Scientist: A tyrosine sits on a helix near a beta strand in our target, the acyl-CoA thioester hydrolase YbgC from Pseudomonadota.

The target sequence is: MTNTAHIANAHHQWQVRVYWEDTDAGGIVFYANYLKFFERARTEWLRTLGLQQAHMQQALGGMFVVSDTSVRYHRPSRLDDALQIYTELVVCGKATLTLKQSAWLDTDLVSEARIRIGWVNSHTLKPTRLPSALLDTLVNAPRT

The starting minibinder is: MKLDFVKFTRKFQKALIKMAKIADEYAIDKDMEAYISGYWTDDGKLVVKFSVDNDDDDEDEIEEKIKETYEEVLE

Co-folded model of the target and the binder:
């Protein structure tokens, strides 16, 4: 299925341990916290490529901004679960990237997301083309 | 031009979190899948949507869909 291809094509895998602060009183992870798990995973993926937001802003005059998010929640996760977060770059456009992210508990799909991020000039906040060096880094990003 | 980027990002995140809290009321223990999306329109409005998809009944209703659409105008 598409999730099997997604894992096989993923560029990054990152583990999140569920802590009590992530859950309701019954130990079930709030939906809002999956958004944070996915954001952390994206940040860590970019870090493996040498791309940190503050450094990119300083060196390249731009930053990534999320413009579209969709998240589907399939199953709960609970206190002490170890979620595996996969991140896949599915489209690399001239000024935008489309990512697919998923959270898994063992072989069970817990949540999945599709996220579009744009490159913006950090002073004007207007969309602009990705610098060629950044494009080359993303196009050549290794798979896991 | 100014640093509306922080306000822009925080408004987007806040709207998504608000919708995710609504979804927390419906889905995990009720055998339902929840769907949340958010995007900025070309004219700068924030659209956030939530739905619940209950697929285990029969084919011609897919689910009891609960669609709530919030639209925030960002100038």

What does F5L do in the binder's first helix?

Colleague: Every structure and outcome I describe is computed rather than measured, so any statement about binding is a prediction. F5 has no assignable contacts, because the starting design cannot be placed reliably. The variant scores about level with it and is equally unsettled. The start remains the incumbent, the best design so far and the basis for the next edit.

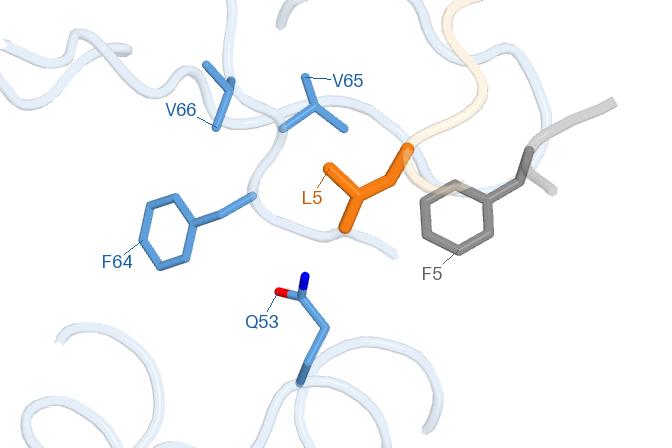
F5L near target Q53, F64, V65 and V66, with the old binder laid onto the new pose, the old side chain gray, the new orange and target residues blue. In every panel, a dashed line is a polar contact in that particular model; the text counts only contacts that most of the models share.

Scientist: What about A23L in that helix, with D29G in the following loop?

Colleague: Neither old residue has a dependable partner. The modelled interface improves, and both edits are kept. L23 rests against target Y31, while G29 makes no steady contact. Leucine may supply a hydrophobic anchor and glycine may ease the turn, but their effects cannot be separated.

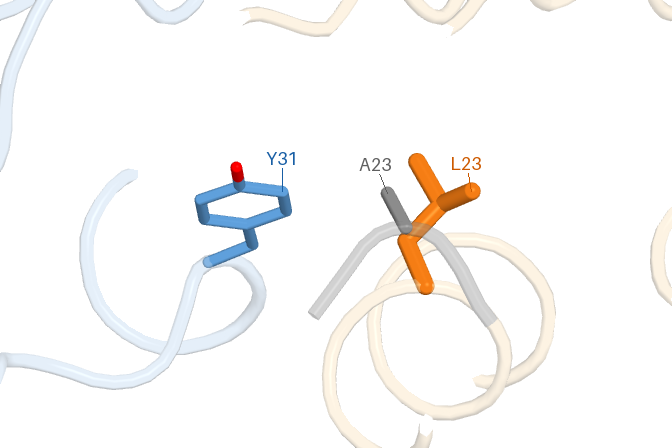
A23L beside target Y31.

Scientist: And V6L with A27G, both in the first helix?

Colleague: V6 has no consistent partner, and A27 touches target Y31. This variant scores far below the incumbent and has no reliable placement. Glycine removes a contacting methyl group and tends to loosen helices, which could explain it, though the edit is not isolated.

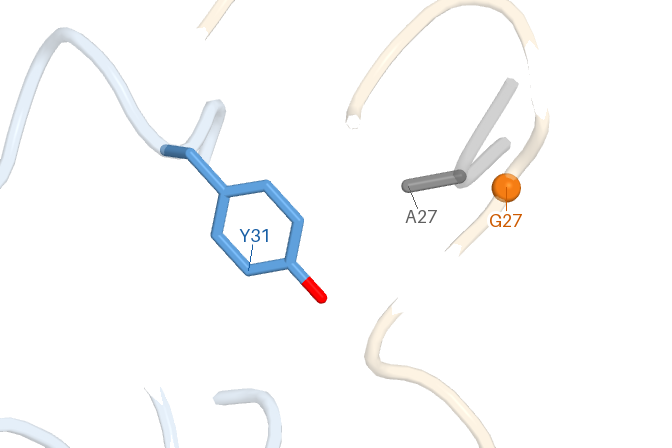
A27G beside target Y31.

Scientist: What happens with L16M, midway along that helix?

Colleague: L16 leans on target T69. The variant scores above the incumbent and replaces it. Methionine keeps that contact, and binder F12 now reaches T69 too. A flexible, unbranched side chain probably lets the helix settle more comfortably against the target's strand.

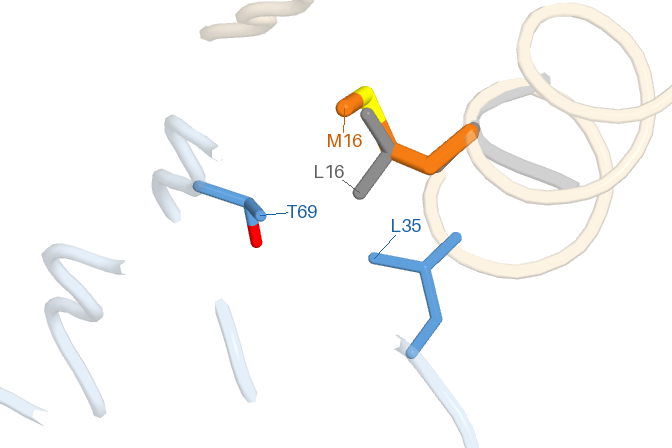
L16M beside target L35 and T69.

Scientist: How does the loop edit I28L fare?

Colleague: Binder I28 lies against target D24. The modelled interface deteriorates sharply. Leucine reaches target I28 and Y31, but binder A27 and M32 lose contacts with Y31, and E33 leaves target H74. In this sequence, the differently branched side chain seems to unsettle its neighbours.

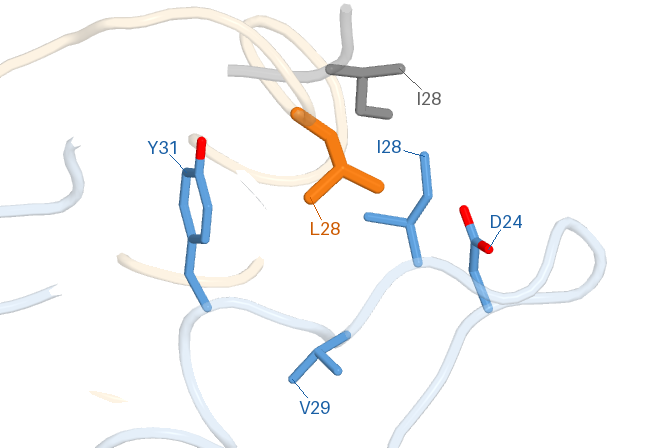
I28L near target D24, I28, V29 and Y31, with the old binder laid onto the new pose.

Scientist: Suppose V6L comes with A34I in the first strand and S51E in the second?

Colleague: V6 grazes target M63 and L125, and S51 has no regular partner. A34 touches target Y31 and Y73, pairing its backbone with the latter's. The variant scores far below the incumbent. No dependable arrangement emerges, so contacts cannot show which edit is responsible.

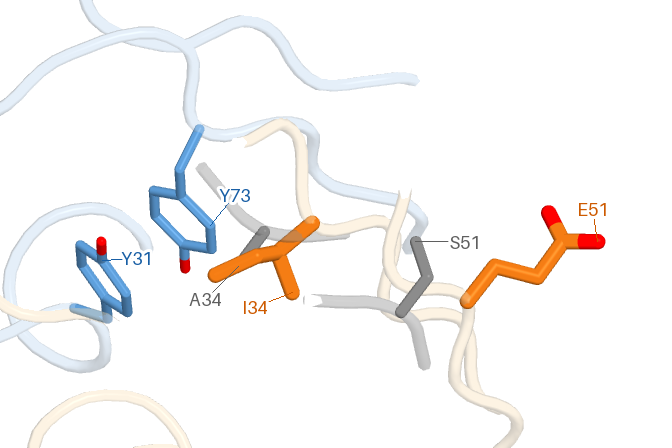
A34I and S51E, with target Y31 and Y73.

Scientist: What comes of F12L, L23P and D24N in the first helix?

Colleague: F12 spans target V66 through T69, and L23 meets Y31. Binder D24 touches target F30 and Y31 and hydrogen-bonds to the backbone of Y31 and A32. Here the modelled interface deteriorates badly. L12 only skims the strand, P23 still meets Y31, and N24 bonds to target V29 and Y31. Binder M32 and A34 lose Y31. Proline may distort the helix, and asparagine lacks the charge that suits backbone amides.

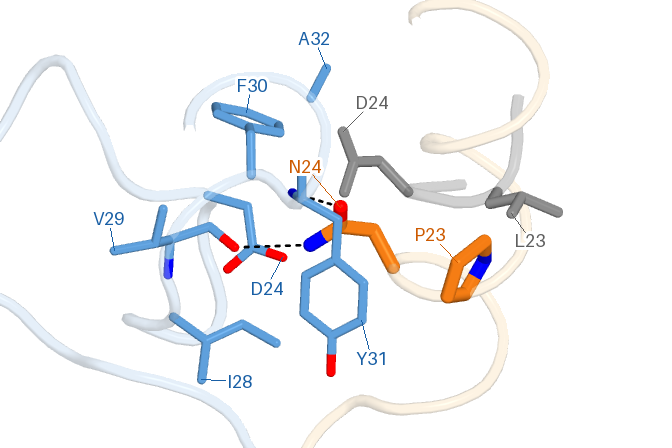
D24N and L23P near target V29, F30, Y31 and A32.

Scientist: And T9F with D24L, in the same helix?

Colleague: T9 sits against target V65, while binder D24 holds those backbone bonds. The result scores far below the incumbent, with no trustworthy placement. Leucine's side chain cannot hydrogen-bond, and phenylalanine may be too bulky beside V65. Either could be responsible.

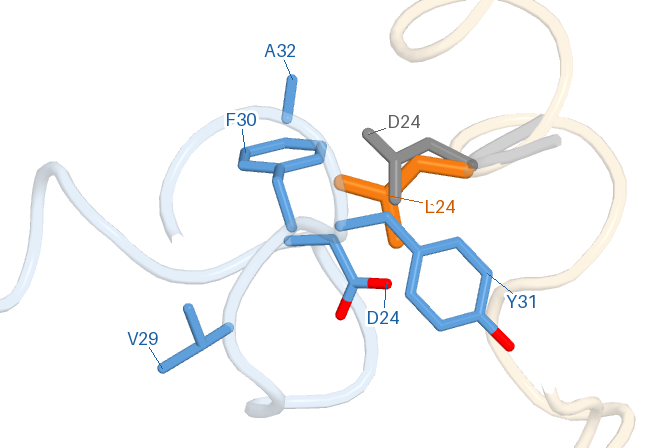
D24L near target F30, Y31 and A32, with the variant laid onto the earlier pose.

Scientist: How about F5A and T9S in the helix, plus G38A in the first strand?

Colleague: F5 contacts target V65, V120 and P127, T9 touches V65, and G38 pairs with the backbone of T69. The modelled interface improves, so all three carry forward. A5 touches V120 and makes a backbone bond with target L125. S9 keeps V65 and bonds to the backbone of target V66, while A38 preserves the pairing. Smaller helix side chains may allow the close approach these bonds need.

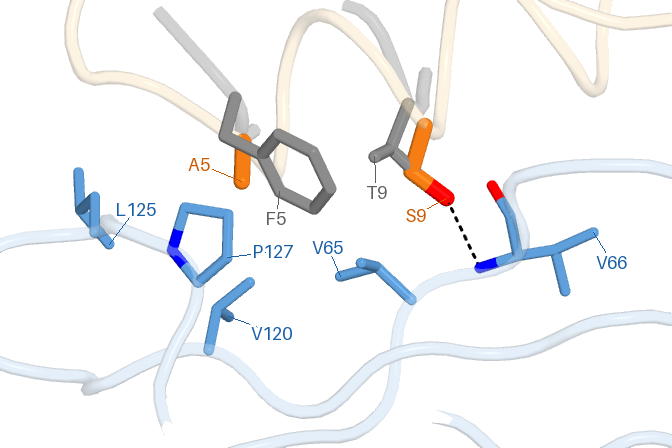
F5A and T9S beside target V65, V66, V120, L125 and P127.

Scientist: What do V6L, F12I and I28L do together?

Colleague: V6 touches target M63, F12 covers V66 through T69, and binder I28 meets target D24 and A25. This variant scores above the incumbent and takes over. L6 rests on target L125, I12 keeps V66 and S67, and L28 makes a backbone hydrogen bond to target D24. Binder M16 gains target S70, and L23 gains Y73. V6L and I28L both appear in earlier losing variants, so their value probably depends on the surrounding sequence.

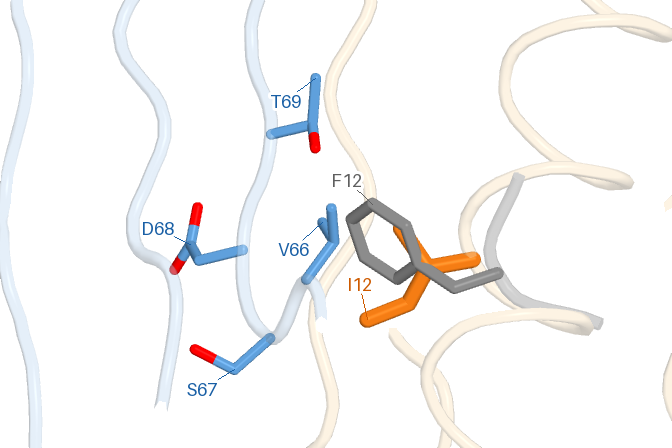
F12I beside target V66, S67, D68 and T69.

Scientist: And E33I in the loop, with Y35E in the first strand?

Colleague: E33 lies against target H74, and Y35 against S70 and R72. The modelled interface improves, and both edits join the incumbent. I33 contacts R72 and H74, while E35 hydrogen-bonds to S70 and still touches R72. Binder A27 gains a backbone bond to target Y31, although I12 loses its strand contacts. Isoleucine may suit arginine's aliphatic stem, and glutamate the serine hydroxyl, but neither edit is isolated.

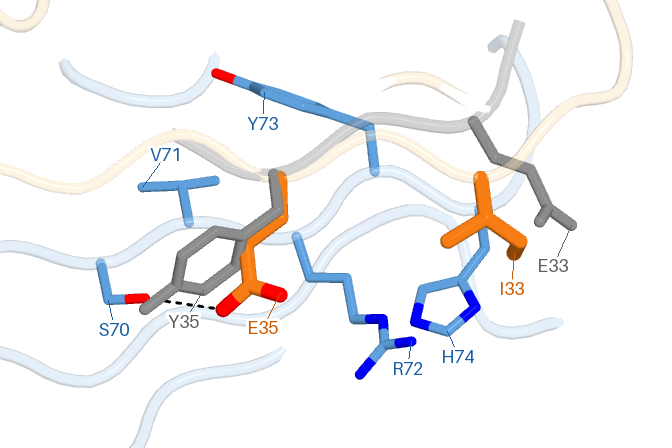
Y35E and E33I along target S70 through H74.

Scientist: Does I66L, in the second helix, matter?

Colleague: I66 has no lasting contact with the target. The variant scores below the incumbent. Leucine has none either, yet binder A5, A27 and I33 lose their packing against target P127, Y31 and H74, respectively. An indirect effect through the binder's fold is possible.

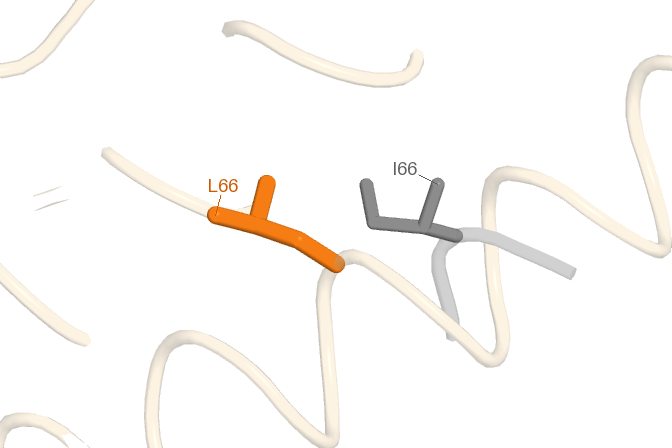
I66L, with no target residue close enough to draw.

Scientist: What about A34I alone?

Colleague: A34 touches target Y73 and pairs with its backbone. The modelled interface deteriorates. Isoleucine keeps both interactions and reaches target Y31, but binder A27 stops resting on that tyrosine. The larger side chain may crowd a space that alanine already fits.

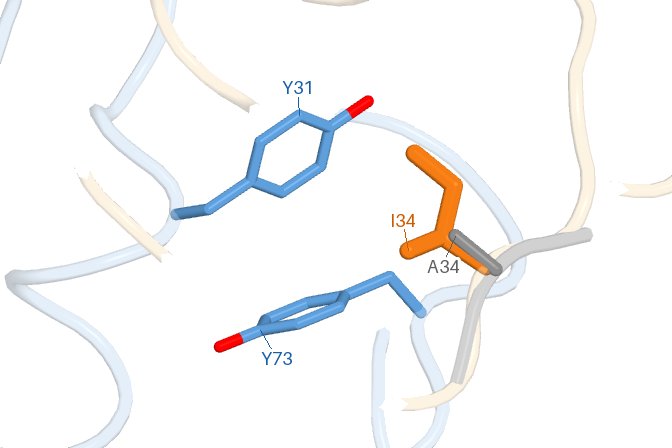
A34I beside target Y31 and Y73.

Scientist: How do the loop edits D4N and M32Y fare with D57P in the second helix?

Colleague: D4 touches target L125, M32 brushes Y73 and H74, and D57 has no stable partner. Together the edits score below the incumbent. Their own contacts are unchanged, but binder I33 loses target R72 and A34 loses its packing against Y73. A new salt bridge between binder E35 and R72 apparently does not compensate.

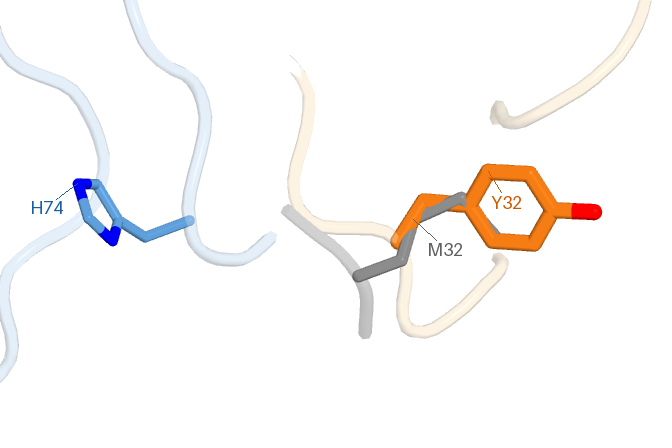
M32Y beside target H74.

Scientist: And D24E, I33L and S37A, across helix, loop and strand?

Colleague: Binder D24 touches target F30 and bonds to the Y31 backbone, I33 meets R72 and H74, and S37 meets S70. The modelled interface deteriorates. All three replacements keep those partners, and E24 adds a bond to target A32. However, binder L23 loses target Y73, and E35 trades its S70 bond for a salt bridge with R72. The longer acid might nudge the helix out of position.

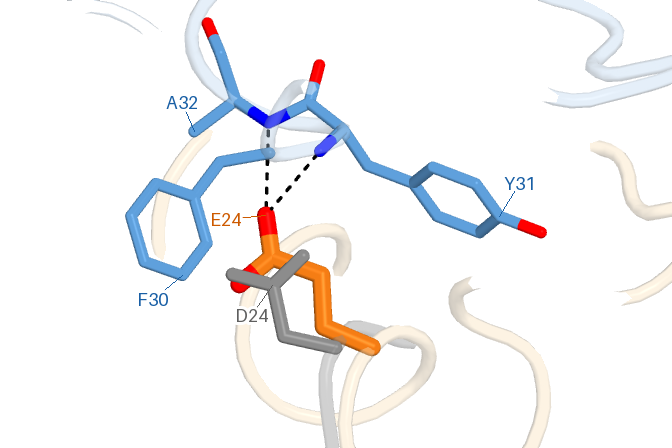
D24E beside target F30, Y31 and A32.

Scientist: What does D57P do by itself?

Colleague: D57 makes no persistent target contact. This variant scores below the incumbent. Proline gains no partner, and packing is lost at target P127, Y31 and H74. It may disturb the second helix, but direct contacts do not explain the result.

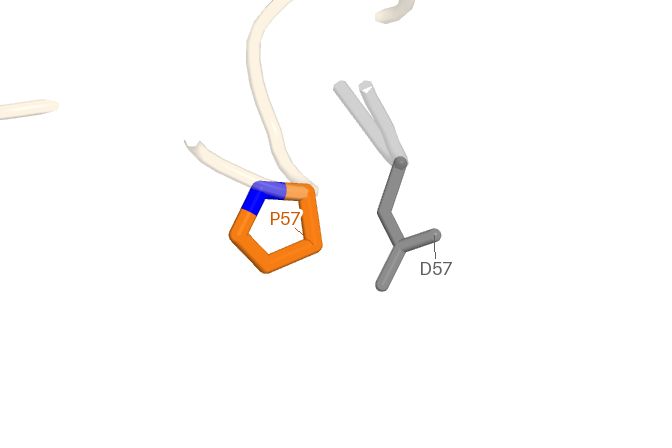
D57P, with the old binder laid onto the new pose and no target residue close enough to draw.

Scientist: What if A27M accompanies M32Y?

Colleague: A27 touches target Y31 and makes a backbone bond to it, while M32 skims Y73 and H74. With this pair, the modelled interface deteriorates. Those contacts persist, but binder I33 and A34 no longer nestle against H74 and Y73. Extra bulk around the loop may shift the start of the strand.

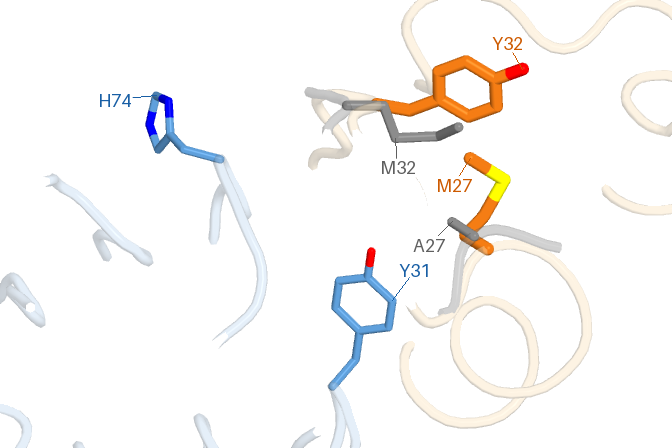
A27M and M32Y beside target Y31 and H74.

Scientist: How about I22V in the first helix, with M32H and A34I?

Colleague: I22 has no regular partner, M32 grazes target Y73 and H74, and A34 pairs with Y73. The variant scores far below the incumbent. V22 and H32 gain nothing, I34 again reaches target Y31, and binder I33 loses H74. A34I probably contributes, given its result alone, but these modest contact changes do not explain so large a drop.

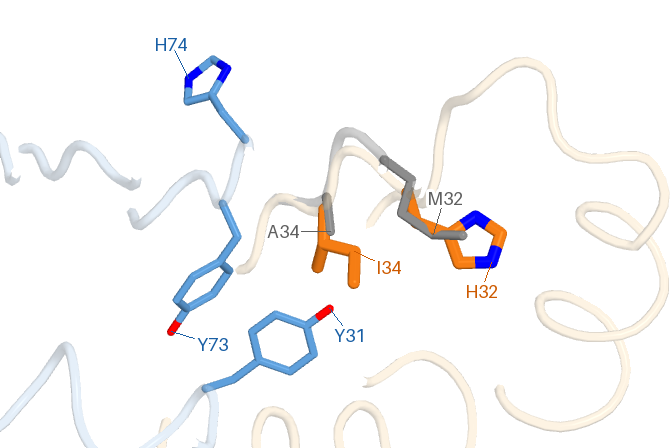
A34I and M32H beside target Y31, Y73 and H74.

Scientist: And A20Y and L23Y in the helix, with K30L in the loop?

Colleague: A20 sits against target Y31 and A32, L23 touches Y31 and Y73, and K30 brushes Y31 and P76. The modelled interface deteriorates severely, leaving no reliable placement. Two added aromatic rings plausibly overfill the space around Y31, though K30L may contribute.

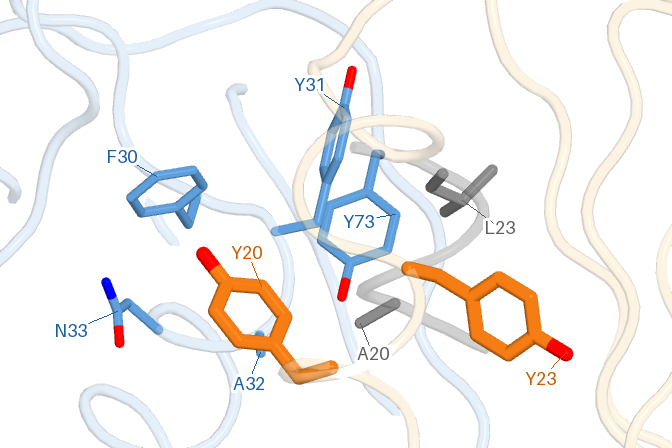
A20Y and L23Y near target Y31, A32 and Y73, with the variant laid onto the earlier pose.

Scientist: Which design is best overall?

Colleague: The incumbent carrying F5A, V6L, T9S, F12I, L16M, A23L, I28L, D29G, E33I, Y35E and G38A. It scores far above the start, and its interface is predicted with confidence.

Its sequence is: MKLDALKFSRKIQKAMIKMAKILDEYALGKDMIAEISAYWTDDGKLVVKFSVDNDDDDEDEIEEKIKETYEEVLE

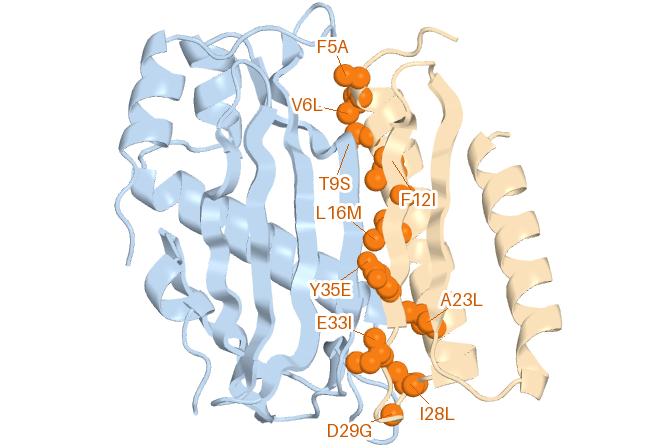
The whole final complex, with the target pale blue, the binder pale orange and side chains that differ from the start as orange spheres.

Scientist: So what does this target want from a binder?

Colleague: The predictions favor a helix and loop fitted around target Y31, with small alanines at binder positions 20 and 27, leucines at 23 and 28, and aspartate at 24 bonding to the target backbone.

They also favor a strand whose A34, I36 and A38 pair backbones with target Y73, V71 and T69. Alongside it, hydrophobic I33 covers target R72 and H74, and polar E35 bonds to S70. Flexible binder M16 lies against target L35, T69 and V71. Near the helix's start, small A5 and S9 hydrogen-bond to target L125 and V66, while L6 rests on L125.

Many of these preferences come from combined edits, so they are tentative. The predictions disfavor variants that add bulk at binder positions 20, 27 or 34, replace the aspartate at 24, or put glycine or proline into the helices. Even an added hydrogen bond or salt bridge need not improve the modelled interface when packing around target Y31, Y73 or H74 is lost.